# Mutating a three-helix minibinder against a DUF1569 protein

The starting design is a 65-residue minibinder whose three helices gather around a largely hydrophobic helical stretch of its target, a DUF1569 domain-containing protein. All structures and binding effects described here are computed, not measured.

Target sequence: MKNLFDPIVLEETRQRVLDLRPESKRQWGSMDLAQTLAHCTSGVEMAMGAIHPKRAPFPASLIGVLIKPLVFRDDKPMRRNSPSSPELFSANPTELDCIRERSRLIAAIDDFASHGPEGCSQYPHPFFGPLKPEQWAILMYKHLDHHLRQFGA

Starting design: MSASDDPVERGIREQIRFAGLTDDEVDELRPFLEELRRAQAAKDEARTIAAAERLVEEVRRIRAQ

Predicted complex (target, then binder):
Amino acid sequence: MKNLFDPIVLEETRQRVLDLRPESKRQWGSMDLAQTLAHCTSGVEMAMGAIHPKRAPFPASLIGVLIKPLVFRDDKPMRRNSPSSPELFSANPTELDCIRERSRLIAAIDDFASHGPEGCSQYPHPFFGPLKPEQWAILMYKHLDHHLRQFGA
Amino acid sequence: MSASDDPVERGIREQIRFAGLTDDEVDELRPFLEELRRAQAAKDEARTIAAAERLVEEVRRIRAQ
């Protein structure tokens, strides 16, 4: 499985983030680009232990534990999202916000990679519980890949 | 406010997407999510556990296709 500790995956992912523009079109979902980039940054910050949300309450925590093997199974490739009707966002209301949030995400990704496995959170994931450093790196790739595809990158 | 606005349910949907289901496939799970919500609302722990297990079994079935 791809993960952000792999230098090839890291560089590819960094470039996909850098390719995002304020005018990038949302393919699905409801968040605008700046909101999506901020959300991704928060995910990376969680992976480094800079933020540590509480465990989700029952039954969400149970579902997370039961689904965890499917998320991290090596024998299943990532599936492409099916095309869906895109929701357009307002042109240019957040151009400076998009540029700032893109820079913040790049910095967070670089921090995650530079600190490596020993910089990963020792707090449990809210849904999956305790994760090994490799699992944090896999999850961060999956999370970024999902949202990059959301905006055509 | 509908059940789809519930932060707990939204989080469950997000984690199912990490398991590799498409948005359309997650939407197919609506009856399972609704049973989970009903069991929770009834404060019926055994029913809630059973609903969670059935939800995950359906996720596994879809993933295996």

The binder's third helix lays T48, I49, A52, L55, V56 and R60 along the target surface from F58 to L70. Its first helix sets F18 among target V71, L139, K142 and H143. Its second helix touches target P59 and supplies E25 for a salt bridge to target R79.

Each variant is compared with the reference, the best design so far, beginning with this one. Mutations always refer to the binder.

## T22Y and T48V

What do a tyrosine at loop position 22 and a valine at 48 do? Predicted affinity is lower. Y22 rests against target R79 and R80, which threonine only grazed, while V48 keeps the contacts with target F58 and P59. However, binder E25 loses its salt bridge and F18 its backbone hydrogen bond to target K142, which may outweigh the added packing.

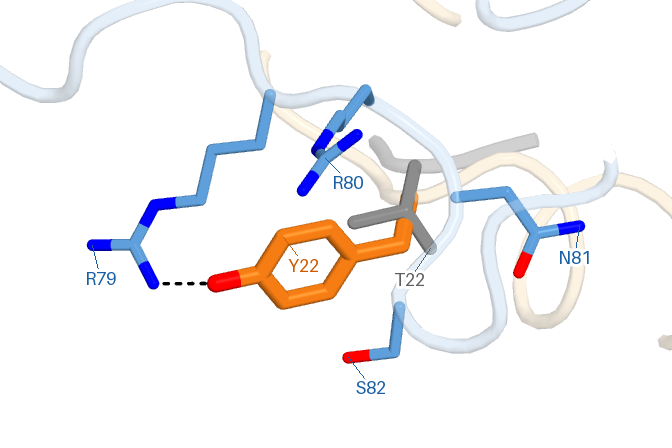
T22Y beside target R79, R80, N81 and S82, with the old side chain in gray, the new one in orange and target residues in blue. The close-ups each come from a single predicted structure, whose polar contacts are dashed; some don't hold up in repeat predictions, and the text doesn't count them.

## G20E and D23F

How does the binder respond to glutamate at 20 and phenylalanine at 23? This variant is far inferior by the score. Originally, G20 in the loop and D23 in the second helix just brush target R79 and W28, respectively. The variant cannot be placed reliably on the target, so contacts do not explain the drop.

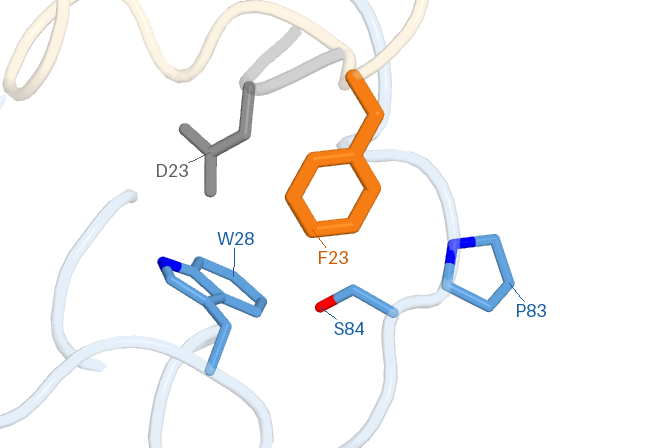
D23F laid onto the reference pose, near target W28, P83 and S84.

## I12V and F18Y

What if the first helix trades I12 for valine and F18 for tyrosine? The pair is predicted to weaken binding. V12 still meets target A60 and I63, and Y18 adds target M78 and F128 to phenylalanine's neighbors. But the backbone hydrogen bond to target K142 disappears, and target L70 loses both its contact with binder A19 and its hydrogen bond from binder R63. Gains at one position can come with losses elsewhere.

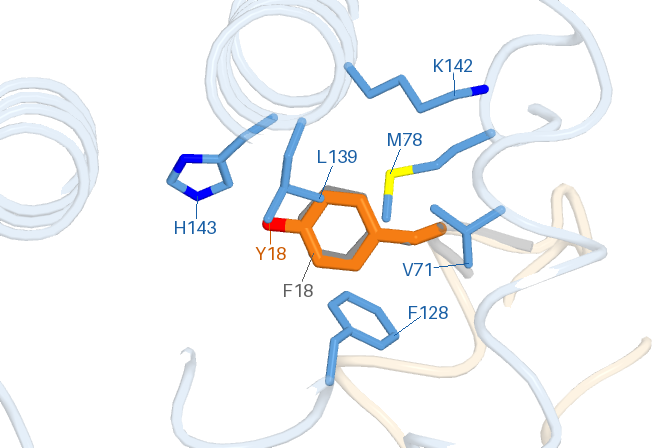
F18Y among target V71, M78, F128, L139, K142 and H143.

## F18L and E25D

Do smaller side chains, leucine at 18 and aspartate at 25, make a difference? Predicted affinity is essentially unchanged, and the reference stays. L18 holds on to target L139, K142 and H143 but gives up V71 and the backbone hydrogen bond. D25 preserves the salt bridge to target R79, which binder I62 now also touches. These losses and gains may cancel.

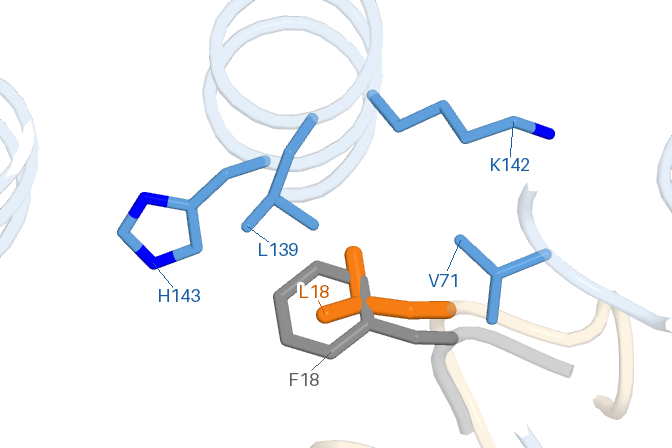
F18L with target V71, L139, K142 and H143.

## A19S and R60L

What comes of serine at 19 and leucine at 60? Predicted affinity is much lower. In the reference, A19 in the first helix and R60 in the third both lean on target L70. A hydroxyl may suit that greasy neighbor poorly, but the variant has no dependable modelled position from which to judge either mutation.

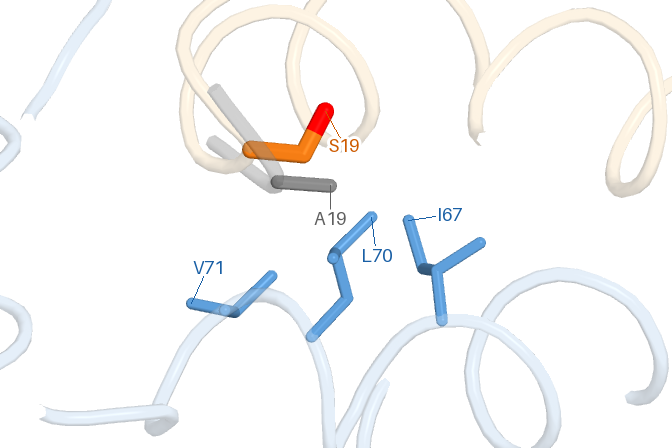
A19S near target I67, L70 and V71.

## F18E and L36F

How does glutamate at 18 fare alongside phenylalanine at 36? Together they are predicted to weaken binding greatly. The binder sits differently: E18 has no lasting target contact, and position 36 in the second helix moves from target P59 to L66. A carboxylate is costly to take out of water, so it is probably a poor substitute for a ring beside target V71 and L139.

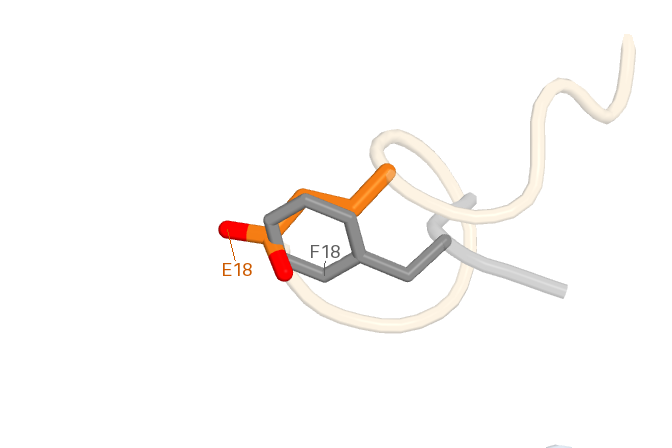
F18E with the old binder laid onto the new pose and no target residue close enough to draw.

## G11I and F18W

What happens when the first helix takes isoleucine at 11 and tryptophan at 18? Predicted affinity is much higher, and this variant becomes the reference. Where glycine hardly reached target F127, I11 contacts A56, A60, L88 and F127. W18 retains target V71, L139 and H143 and spreads onto M78, F127 and F128.

The binder shifts, bringing its E14 against target L88 and F127, though also near the like-charged E87. It gives up the salt bridge to target R79 and the hydrogen bonds to target K142 and L70. Broader hydrophobic burial plausibly more than repays those losses, although neither mutation can be credited alone.

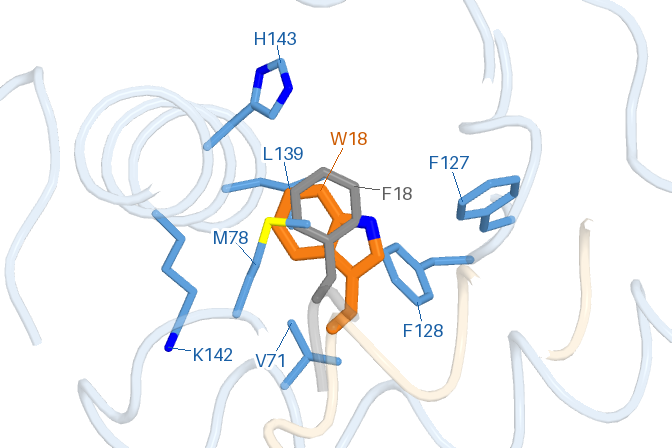
F18W among target V71, M78, F127, F128, L139, K142 and H143.

## Q15E and Q40H

What is the effect of swapping two glutamines, Q15 for glutamate and Q40 for histidine? By the score, the result is far inferior. In the reference, Q15 hydrogen-bonds to the backbone of target A60 and touches F127, while Q40 lies against target P59. Glutamate lacks glutamine's hydrogen-bond donor, a possible cause, but the variant's placement is too uncertain to confirm it.

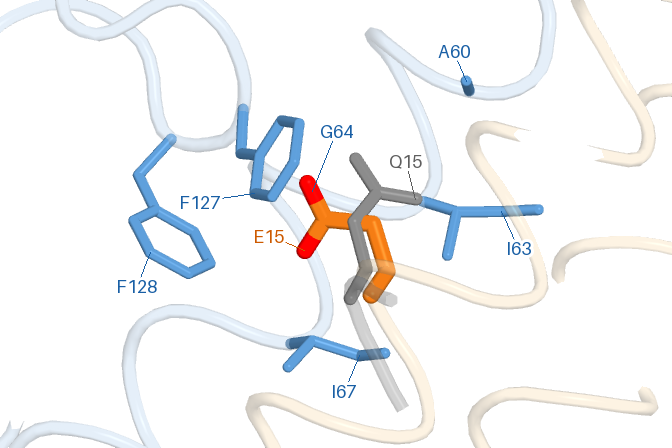
Q15E laid onto the reference pose, with target A60, I63, G64, I67, F127 and F128.

## I16E and L36K

And if I16 becomes glutamate while L36 becomes lysine? Binding is predicted to weaken sharply. I16 in the first helix only skimmed target I67, and E16 finds no consistent partner. The binder adopts another pose, in which position 36 leaves target P59 to contact L66 and hydrogen-bond to its backbone. Both variants that replace L36 rearrange the complex, though each carries a second mutation.

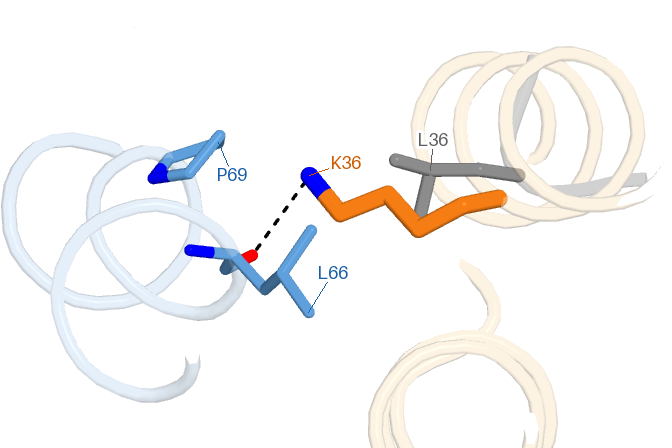
L36K near target L66 and P69, with the old binder laid onto the new pose.

## V8I and T22D

Where do isoleucine at 8 and aspartate at 22 take the design? It is superior by the score, and both mutations join G11I and F18W in the reference. V8, early in the first helix, was loosely near target residues P57 to A60, and the larger I8 settles against P57. D22, like threonine, only grazes target R79, though its negative charge may suit that arginine.

Binder E14 also gains target M78, and W18 gains target K142, while contacts with target L88 and a hydrogen bond to H146 vanish. Either mutation could be responsible.

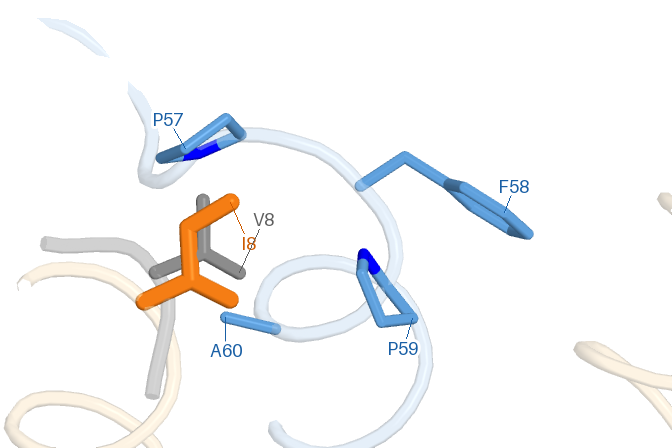
V8I beside target P57, F58, P59 and A60.

## I11G and R17E

What follows from returning position 11 to glycine and reversing the charge at 17? Predicted affinity falls far below that of the reference. G11 loses the isoleucine's hold on target A56, A60 and F127, and binder Q15 loses its hydrogen bonds to the target backbone at A60 and F127. E17 keeps arginine's packing and backbone hydrogen bond with target R79. This points toward the missing isoleucine, without excluding an effect of charge.

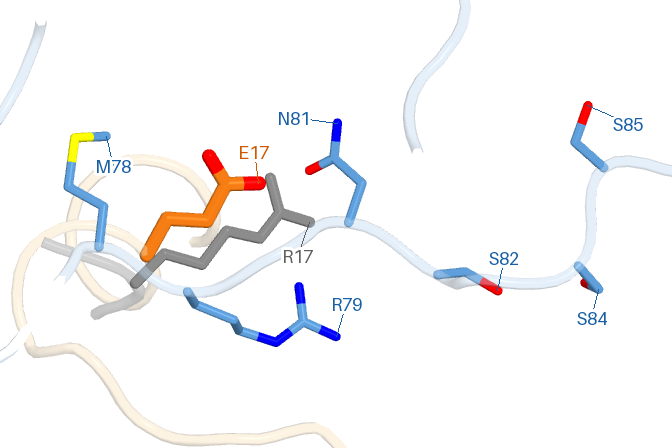
R17E with target M78, R79, N81, S82, S84 and S85.

## R10W and G20E

How do tryptophan at 10 and glutamate at 20 compare with the reference? They are far inferior by the score. W10 reaches target L88, whereas arginine had no regular partner. E20 forms a salt bridge with target K142 and contacts K76, but also approaches the negative D74. Meanwhile binder E14, R60 and R63 lose their packing against target M78, L70 and K76, respectively. Both variants containing G20E fare badly, so the loop may need glycine's small size or backbone freedom.

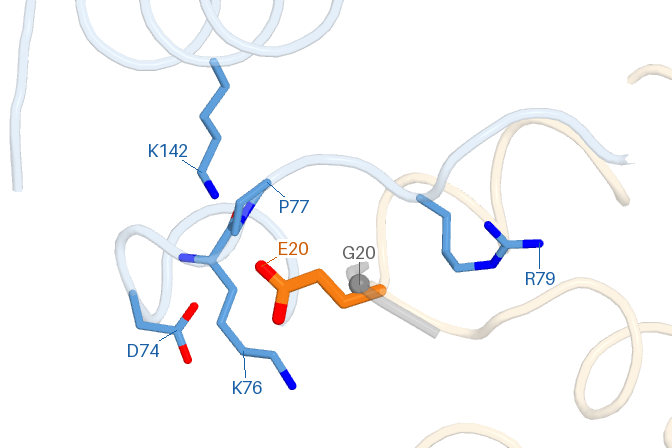
G20E among target D74, K76, P77, R79 and K142.

## V26E and V56Y

What if two valines change, V26 to glutamate and V56 to tyrosine? The mutations are predicted to weaken binding substantially. In the third helix, V56 touches target I63 and L66, whereas Y56 leaves I63 and spans L66, I67 and L70. Binder A19 loses target I67, and Q15 loses its hydrogen bond to target F127, so the ring may crowd the first helix. Position 26 stays off the interface, but a charge there could disturb the binder's own fold.

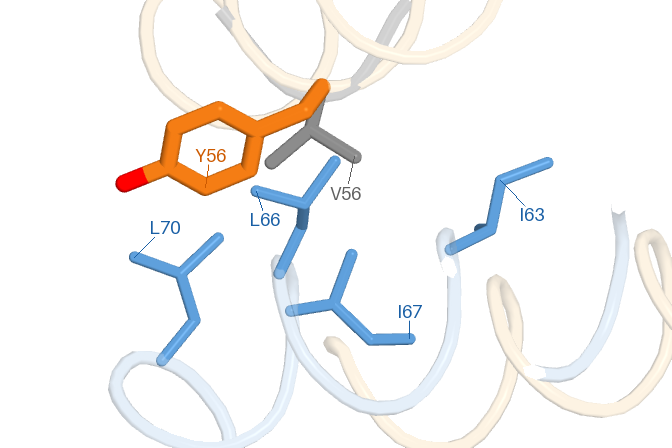
V56Y against target I63, L66, I67 and L70.

## V56T and R63M

How does the third helix take threonine at 56 and methionine at 63? Much lower predicted affinity results. T56 keeps target L66 but loses I63, and binder A19 and V59 both part from target I67. M63 touches target R73 and removes arginine's like-charge pairing with R73 and K76, but also its salt bridge to D74. Both replacements for V56 lose target I63, hinting that valine's shape and nonpolar character matter together.

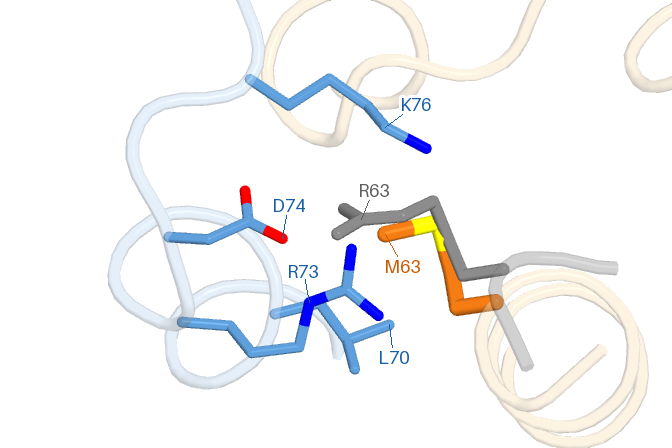
R63M near target L70, R73, D74 and K76.

## I12R and R63Y

What does arginine at 12 do when paired with tyrosine at 63? The score marks this variant as far inferior. No trustworthy arrangement of the complex emerges, so only the old contacts offer clues. I12R puts a charge where isoleucine met the nonpolar target A60 and I63, and R63Y removes the charge that paired with target D74.

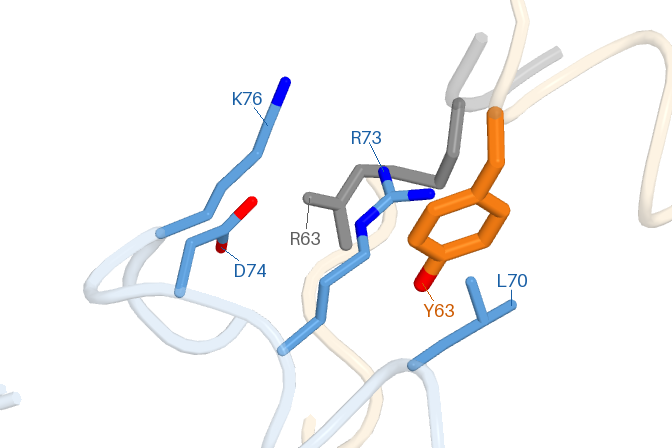
R63Y laid onto the reference pose, near target L70, R73, D74 and K76.

## D23T and E53F

What changes with threonine at 23 and phenylalanine at 53? Predicted affinity is lower. F53 in the third helix lies against target L66, which glutamate scarcely reached, but T23 drops aspartate's contact with target N81. Binder V56 gains target I67 as A19 and V59 lose it, and binder A52 leaves target L62. Although binder R17 regains a hydrogen bond to target H146, the packing seems redistributed more than extended.

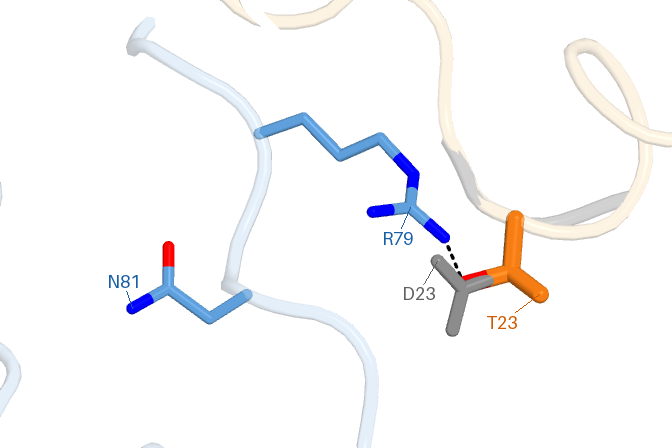
D23T beside target R79 and N81.

## The design with V8I, G11I, F18W and T22D

The best design overall carries these four mutations. It is far superior to the start by the score, and its interface is predicted with confidence.

Final design: MSASDDPIERIIREQIRWAGLDDDEVDELRPFLEELRRAQAAKDEARTIAAAERLVEEVRRIRAQ

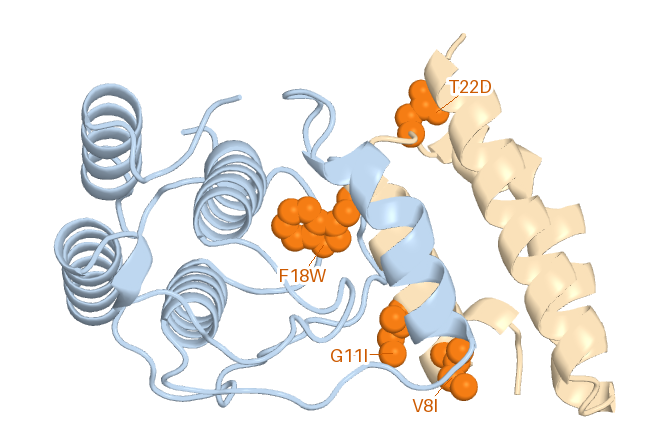
The final complex, with the target in pale blue, the binder in pale orange and side chains that differ from the start as orange spheres.

## What this target wants from a binder

The predictions favor broad hydrophobic contact from the first helix, though paired mutations make each position's role an inference. Binder position 18 suits a large nonpolar side chain, with tryptophan reaching target V71, M78, F127, F128 and L139. Isoleucines at 8, 11 and 12 cover target A56, P57, A60, I63 and F127, while glutamine at 15 hydrogen-bonds to the target backbone.

Elsewhere, the favored design keeps L36 on target P59, a small A19 and a compact V56 against the target's hydrophobic helix, and R63 paired with target D74. Its loop has glycine at 20 and accepts aspartate at 22.

The predictions argue against new charges at binder positions 12, 15, 16, 18 and 20, against stripping the side chain from 11, and against polar replacements at 19 or 56. They also disfavor variants that add an aromatic ring at the rim, at 10, 22 or 53, while giving up established contacts.